The binder in this study, a nanobody, covered a patch of bacterial ribosomal RNA small subunit methyltransferase A made up of an exposed strand, helical stretches on either side, and nearby loops. All structures and binding effects described here are computed predictions, however plausible, and none was measured.

Target sequence: MEIKNFKFKKKYGQNFLIDGNITNKIANVIKDKTNSLVIEIGCGDGRLTKQLCNYYDKVLCYEIDEEVIPYLKDNLKAFNNYNVIFGDFLKRDVNSDIKSFKYDKLYVVANLPYYITTPIIEKIISSNINPDILVFMVQKEVGDRLSAKAGTKEYSSLSVYLNYYYDIKKEFIVKRNCFLPSPNVDSVVVSFKKKDKMLEVYDEKLFFKLVRDSFKFKRKNIRNNLKEYNLVVIEKVLKKYNFDLNVRAEAISIDIFVDIANNLVLYEKEK

Starting nanobody sequence: EVQLVESGGGLVQAGGSLRLSCVASGITIEDNYMAWYRQPPGNERDWVATISKDSTYYADSVKGRFTVSRDNAKNTLYLQMNSLEPEDTATYYCWDFKNIIWGQGTLVTVSS

Backbone model:
Amino acid sequence: MEIKNFKFKKKYGQNFLIDGNITNKIANVIKDKTNSLVIEIGCGDGRLTKQLCNYYDKVLCYEIDEEVIPYLKDNLKAFNNYNVIFGDFLKRDVNSDIKSFKYDKLYVVANLPYYITTPIIEKIISSNINPDILVFMVQKEVGDRLSAKAGTKEYSSLSVYLNYYYDIKKEFIVKRNCFLPSPNVDSVVVSFKKKDKMLEVYDEKLFFKLVRDSFKFKRKNIRNNLKEYNLVVIEKVLKKYNFDLNVRAEAISIDIFVDIANNLVLYEKEK
Amino acid sequence: EVQLVESGGGLVQAGGSLRLSCVASGITIEDNYMAWYRQPPGNERDWVATISKDSTYYADSVKGRFTVSRDNAKNTLYLQMNSLEPEDTATYYCWDFKNIIWGQGTLVTVSS
Repeated sequence: MEIKNFKFKKKYGQNFLIDGNITNKIANVIKDKTNSLVIEIGCGDGRLTKQLCNYYDKVLCYEIDEEVIPYLKDNLKAFNNYNVIFGDFLKRDVNSDIKSFKYDKLYVVANLPYYITTPIIEKIISSNINPDILVFMVQKEVGDRLSAKAGTKEYSSLSVYLNYYYDIKKEFIVKRNCFLPSPNVDSVVVSFKKKDKMLEVYDEKLFFKLVRDSFKFKRKNIRNNLKEYNLVVIEKVLKKYNFDLNVRAEAISIDIFVDIANNLVLYEKEK
Repeated sequence: EVQLVESGGGLVQAGGSLRLSCVASGITIEDNYMAWYRQPPGNERDWVATISKDSTYYADSVKGRFTVSRDNAKNTLYLQMNSLEPEDTATYYCWDFKNIIWGQGTLVTVSS
């Protein structure tokens, strides 16, 4: 079945990865494939899905566009280790969807249009399904933002959230001509490996709120963004790292945010 | 030939009940993930209920009113619909996660 005759839908952000060498390379980013369940978000015509079926124990695909079904069936006809859920991943109860699967390792693989990437990540985190590895193919500038470190322009509250849970690596660039239709920019494959040892955060709810509030107004310093917090405690912690309340959130590493959050908890317990 | 054929739709008064059937041929549905979806007139297809090997689960809009089940000996999936409302009016389809196939649908009309 010829994908070139398919009517691609901009509302779904459809750029189908058609390069077999690239689909194979993506499928092999994850090394340990035994006794695994792979969730694929947006399987499109099934070219990447086919590679996942070839290498992994079980594959669960989510696809919103029913018009790709004939192409998906054609590409998957040689396999029996997949299941396809028709619908919007963001509207699913993903825990219920995976409840009956037995696996030792949970992986998520997705070819994501830019506008959906953050909602998908937030959905995965809020679902508490705790994937061992995520592999996303995104536009290059999105990948730069997802992997950003303190002291760079791209650093944000999302960067802190992701780096708290995951070790993030840009694996390789995918040229725009590997897609149909071809997007305007190149893409990057980014892996997110769950950390073996987490930073010790006494109150995660406070930590994430602190980070979000710190980035609220990009051009404002910590003093102005965190007016409702105990600035005496915050300044004491910042001084340990040669900062003061005039620092902007973009310069503050995740370790320092953790130290701030934990000290805020300790001071409340003493009072 | 691989087919899913829905039946049991019809006209029913609000508050009434219907039982839909989805008969599979050319495939075996035992232990497969199967689902019911519905498409209201002029709208997109919405998920209703899923049955796996071990469990069932439902969209919030139908929880407590609808029950999905299957009879492996008859290779048939069922949807028991109770306390029907006009908003349940739709064409109902069954879906097989593994064979990636829809049935032809059965129309349910709930009158006020």

Residues are numbered sequentially along each chain, not by an antibody scheme. The binder's CDR3 lay along the target strand from Tyr82 to Phe86 and reached the helix bearing Ile69, Leu72 and Lys73. CDR1 and CDR2 met the target's Ser96, Asp97, Ser100 and Phe101, while framework residues touched its Glu66, Phe86 and Arg92. Each step mutated the running best, initially the starting design.

## Step 1: Tyr33Glu + Tyr57Arg

Following Tyr33Glu + Tyr57Arg, the complex showed greatly impaired predicted binding. The binder's Tyr33, in CDR1, had packed against the target's Phe101, while Tyr57, in CDR2, had rested on Ser96 and Asp97 and hydrogen-bonded to the latter. With both rings replaced by charged chains, no reliable binding arrangement emerged, and the two effects could not be separated.

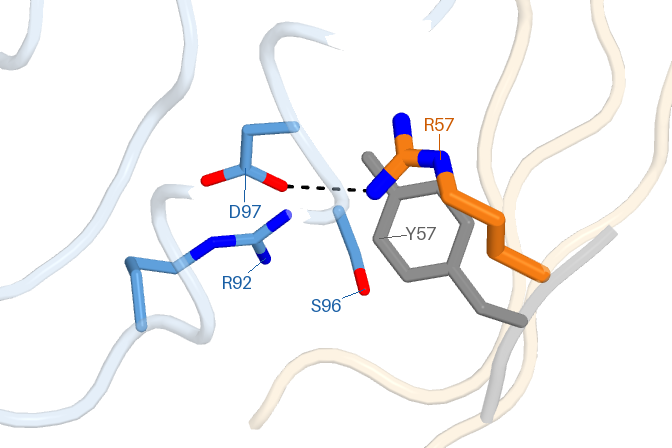
Tyr57Arg near the target's Arg92, Ser96 and Asp97, with the old side chain gray, the new one orange and target residues blue. Only one of the repeated predictions is pictured each time, with dashes for its possible hydrogen bonds; some don't hold up in repeat predictions, and the text doesn't count them.

## Step 2: Ser55Asp + Tyr57Lys

For Ser55Asp + Tyr57Lys, predicted binding went sharply downward. The binder's Ser55, in CDR2, had only grazed the target's Ser100, so Tyr57 had more contacts to lose. Lysine could in principle pair with the target's Asp97, but this variant could not be placed with confidence.

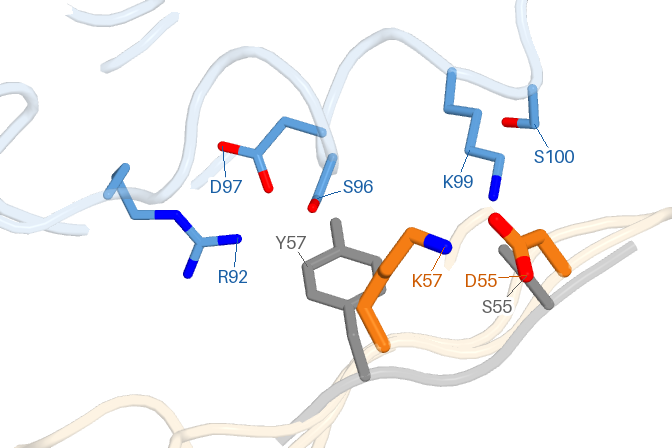
Ser55Asp and Tyr57Lys with the target's Ser96, Asp97, Lys99 and Ser100.

## Step 3: Phe97Tyr + Lys98Glu

The Phe97Tyr + Lys98Glu variant's predicted affinity decreased greatly. In CDR3, Phe97 had lain over the target's Asn83, Val84 and Ile85, pairing backbone to backbone with Val84. The binder's Lys98 had hydrogen-bonded to the backbone of the target's Asn80 and Tyr82. Glutamate cannot donate such bonds, a possible reason why no dependable complex formed in the model.

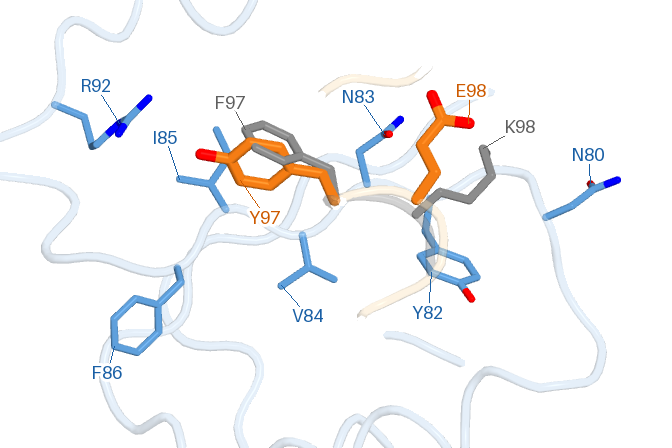
Phe97Tyr and Lys98Glu, laid onto the earlier design's pose, beside the target's Asn80 and Tyr82 to Phe86.

## Step 4: Ile100Ser

The Ile100Ser variant looked like a far worse binder than the running best in the model. The binder's Ile100, in CDR3, had nestled among the target's Ile69, Leu72, Lys73, Tyr82 and Val84. Small, polar serine probably left this largely hydrophobic pocket underfilled, and the variant's position became uncertain.

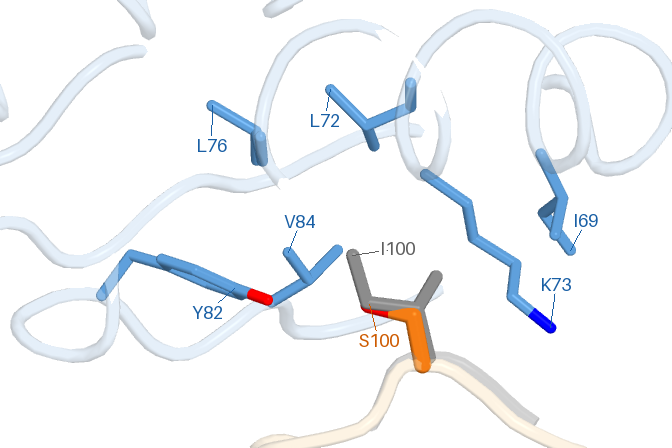
Ile100Ser, laid onto the earlier design's pose, among the target's Ile69, Leu72, Lys73, Tyr82 and Val84.

## Step 5: Tyr57Phe

The Tyr57Phe variant was predicted to bind far less tightly than the running best. Phenylalanine kept the ring that had rested on the target's Ser96 and Asp97, lacking only the hydroxyl. Even so, no trustworthy complex emerged, suggesting that the hydrogen bond to Asp97 mattered.

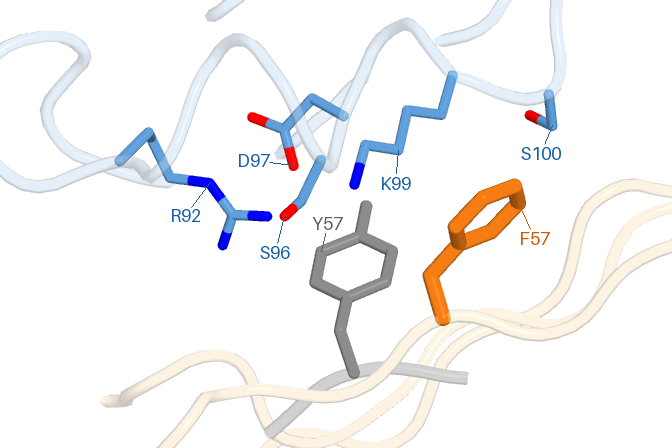
Tyr57Phe beside the target's Arg92, Ser96 and Asp97.

## Step 6: Tyr33Asn + Ser52Pro

Per the model, binding after Tyr33Asn + Ser52Pro moved steeply downward. Asparagine removed the ring that had met the target's Phe101. Proline removed the hydroxyl with which Ser52, in CDR2, could bond to the target's Ser100, and it also constrains the backbone. Either change might explain why the binder found no settled position.

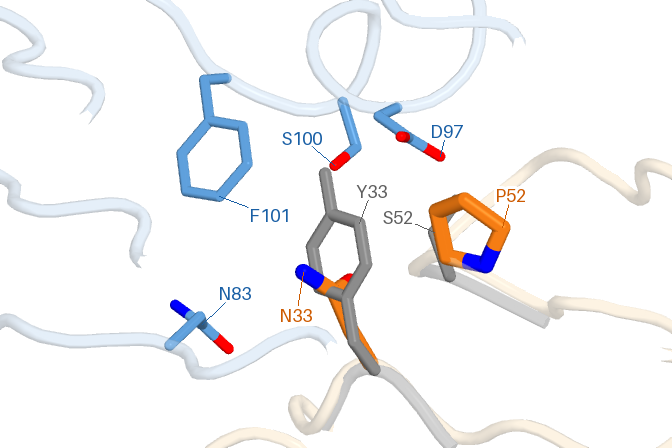
Tyr33Asn and Ser52Pro near the target's Ser100 and Phe101.

## Step 7: Lys98Glu + Ile100Asp

Following Lys98Glu + Ile100Asp, predicted binding was severely impaired. CDR3 gave up both the lysine that had bonded to the target's backbone and the isoleucine that had filled its pocket. Burying a carboxylate among hydrophobic groups is generally costly, but with no reliable structure, neither mutation could be singled out.

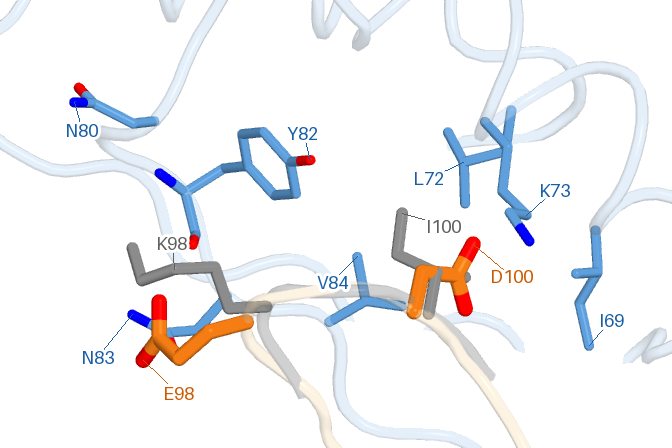
Lys98Glu and Ile100Asp, laid onto the earlier design's pose, near the target's Ile69, Leu72, Asn80 and Tyr82.

## Step 8: Tyr57Ile

For Tyr57Ile, the direction of predicted binding was strongly downward. Isoleucine offered neither a flat ring for the target's Ser96 and Asp97 nor a hydrogen-bonding group. The binder's placement was again unresolved, so hydrophobic bulk alone appeared insufficient here.

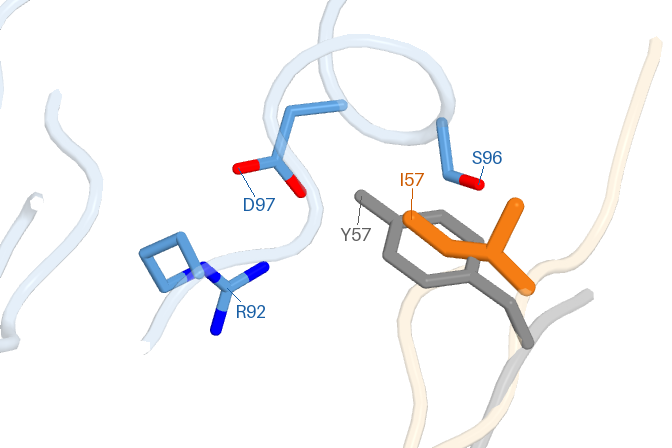
Tyr57Ile beside the target's Arg92, Ser96 and Asp97.

## Step 9: Tyr33Trp + Ile100Asn

The Tyr33Trp + Ile100Asn variant's computed affinity fell greatly. Tryptophan enlarged the ring that had faced the target's Phe101, while asparagine put a polar amide at the pocket position. No credible complex resulted. Given step 4, the pocket mutation might have sufficed, leaving tryptophan's own effect unknown.

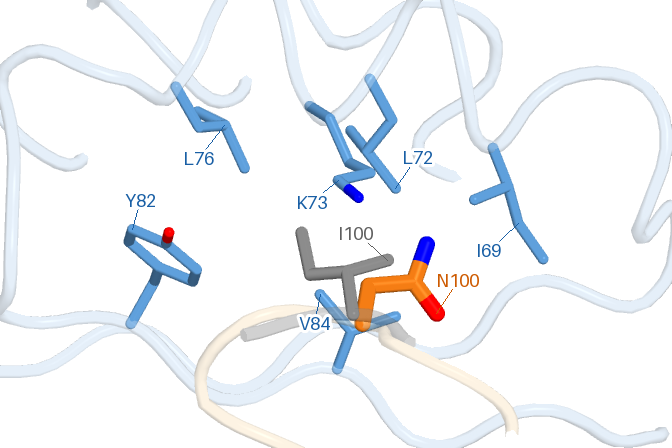
Ile100Asn, laid onto the earlier design's pose, among the target's Ile69, Leu72, Lys73, Tyr82 and Val84.

## Step 10: Ser52Asp

In the model, Ser52Asp looked like a much worse binder than the running best. The binder's serine had hydrogen-bonded to the target's Ser100. Aspartate can accept hydrogen bonds, but its charge may have been hard to accommodate at such close quarters, and the variant had no well-defined placement.

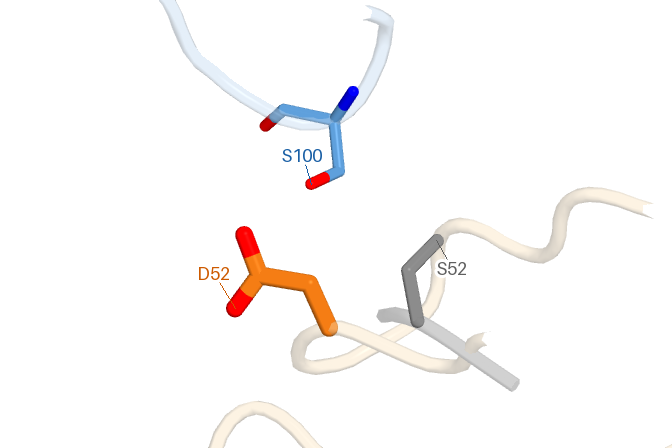
Ser52Asp next to the target's Ser100.

## Step 11: Tyr57Glu + Ile100Val

The Tyr57Glu + Ile100Val variant was expected to bind much less tightly than the running best. Glutamate replaced a hydrogen-bond partner of the target's Asp97 with a like charge, and valine shortened the pocket side chain by one carbon. The complex could not be modelled reliably. Other mutations at binder position 57 had done as much alone, so little was learned about valine.

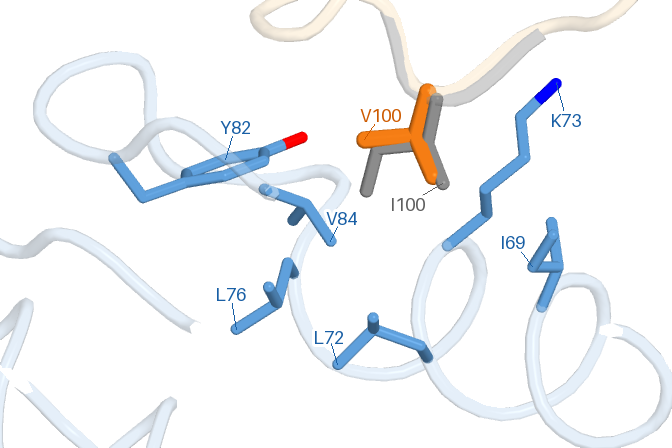
Ile100Val among the target's Ile69, Leu72, Lys73, Tyr82 and Val84.

## Step 12: Ser52Thr

Per the model, binding after Ser52Thr moved strongly upward. Threonine kept the hydrogen bond to the target's Ser100 and also packed against that residue. Its extra methyl group probably improved the fit without sacrificing the polar contact. The mutation was carried forward into a new running best.

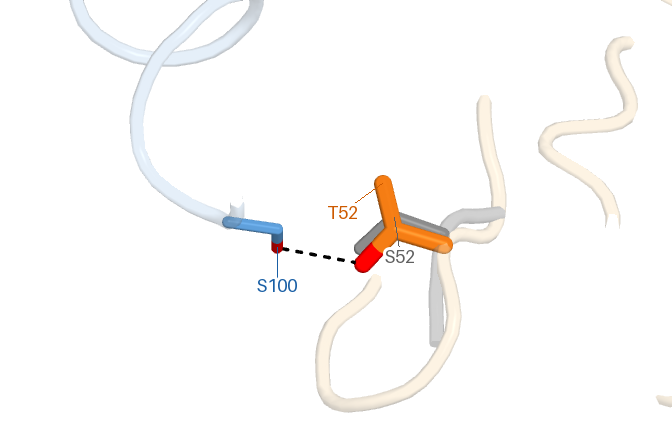
Ser52Thr next to the target's Ser100.

## Step 13: Tyr33Phe + Phe97Tyr

Following Tyr33Phe + Phe97Tyr, the complex showed improved predicted binding, and both mutations were carried forward. Before and after, binder residue 33 packed against the target's Ser100 and Phe101, while residue 97 covered Asn83 to Ile85 and kept its backbone bond to Val84. These unchanged contacts did not explain the gain, and neither mutation could take the credit alone. Tolerance of Tyr97 here pointed toward Lys98Glu as the problem in step 3, although the surrounding sequence differed.

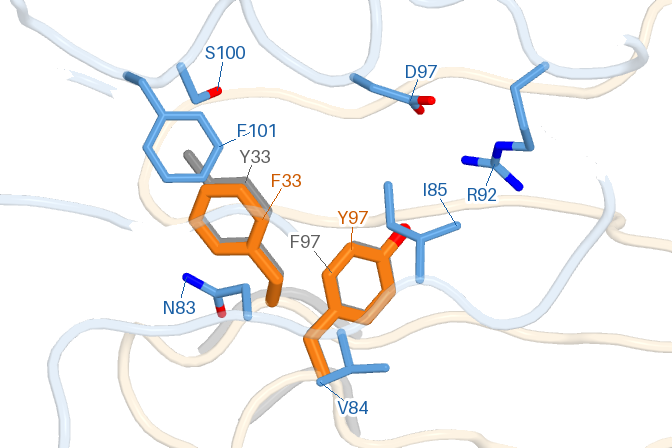
Tyr33Phe and Phe97Tyr with the target's Asn83, Val84, Ile85, Ser100 and Phe101.

## Step 14: Thr52Ile

For Thr52Ile, predicted binding went downward. Isoleucine still packed against the target's Ser100 but could not hydrogen-bond to it. The binder's Asp54 and Ser55 also lost the hydrogen bonds they had been making to Ser100, and Phe33 traded its contact with that serine for one with Asn83. Threonine's hydroxyl thus seemed to help organize a small polar network, and Thr52 stayed.

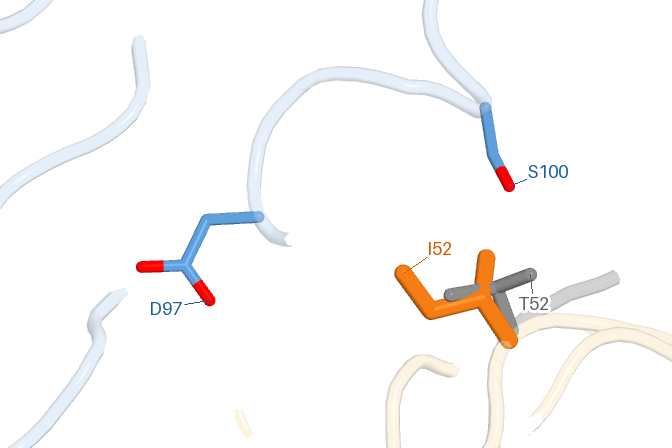
Thr52Ile near the target's Asp97 and Ser100.

## Step 15: Tyr57Asn + Tyr97His

The Tyr57Asn + Tyr97His variant's predicted affinity decreased greatly. The binder's His97 preserved tyrosine's contacts along the strand, whereas Asn57 touched only the target's Ser96, losing both packing and hydrogen bonding to Asp97. The binder's Asp54 lost its bond to Ser100, and Phe33 shifted from Ser100 to Asn83. Position 57 was the likelier cause, though histidine was not tested alone.

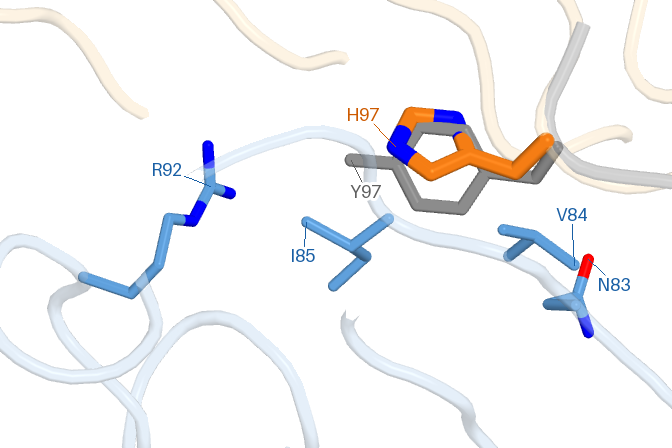
Tyr97His over the target's Asn83, Val84 and Ile85.

## Step 16: Ile100Leu

The Ile100Leu variant looked like neither a better nor a worse binder than the running best in the model. Leucine kept the contacts with the target's Leu72, Lys73, Tyr82 and Val84 but missed Ile69, and the binder's Trp95 no longer packed against Val84. The pocket apparently tolerated a different hydrophobic shape of the same size. Ile100 was retained.

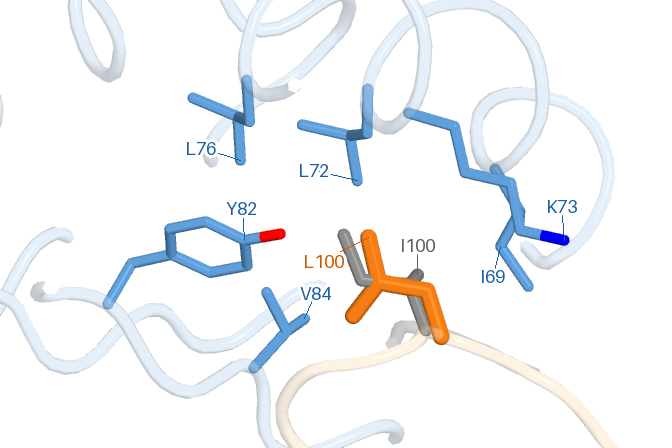
Ile100Leu among the target's Ile69, Leu72, Lys73, Tyr82 and Val84.

## What the target asked of a binder

The overall best design came from step 13 and carried Tyr33Phe + Ser52Thr + Phe97Tyr. It was predicted to bind far better than the starting design, with a confidently modelled interface.

Final nanobody sequence: EVQLVESGGGLVQAGGSLRLSCVASGITIEDNFMAWYRQPPGNERDWVATITKDSTYYADSVKGRFTVSRDNAKNTLYLQMNSLEPEDTATYYCWDYKNIIWGQGTLVTVSS

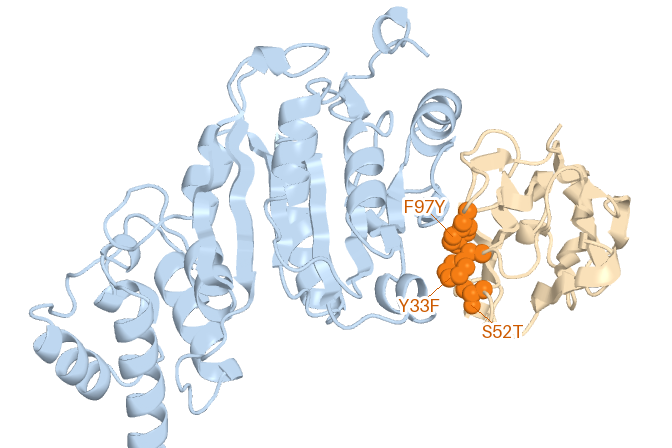
The whole final complex, with the target pale blue, the binder pale orange and the side chains that differ from the start as orange spheres.

Along the target's strand, the predictions favored an aromatic residue at binder position 97, backbone pairing with Val84, and Lys98 as a donor to the backbone at Asn80. The adjoining pocket suited isoleucine or leucine at position 100. The binder's Tyr37, Trp95 and Trp102 packed around the target's Phe86, Arg45 formed a salt bridge with Glu66, and Trp47 lay against Arg92, but none of these was varied.

Toward the target's Ser100 and Phe101, the predictions favored threonine at binder position 52, flanked by hydrogen bonds from Asp54 and Ser55, and a ring at position 33, phenylalanine in the best design. Position 57 appeared to need tyrosine, with both its ring and its hydroxyl directed at Asp97.

The predictions argued against replacing Tyr57, putting polar residues in the pocket, or giving up the hydroxyl at position 52. Glutamate at 98 and non-aromatic residues at 33 also looked unfavorable, though these were tested only alongside other mutations.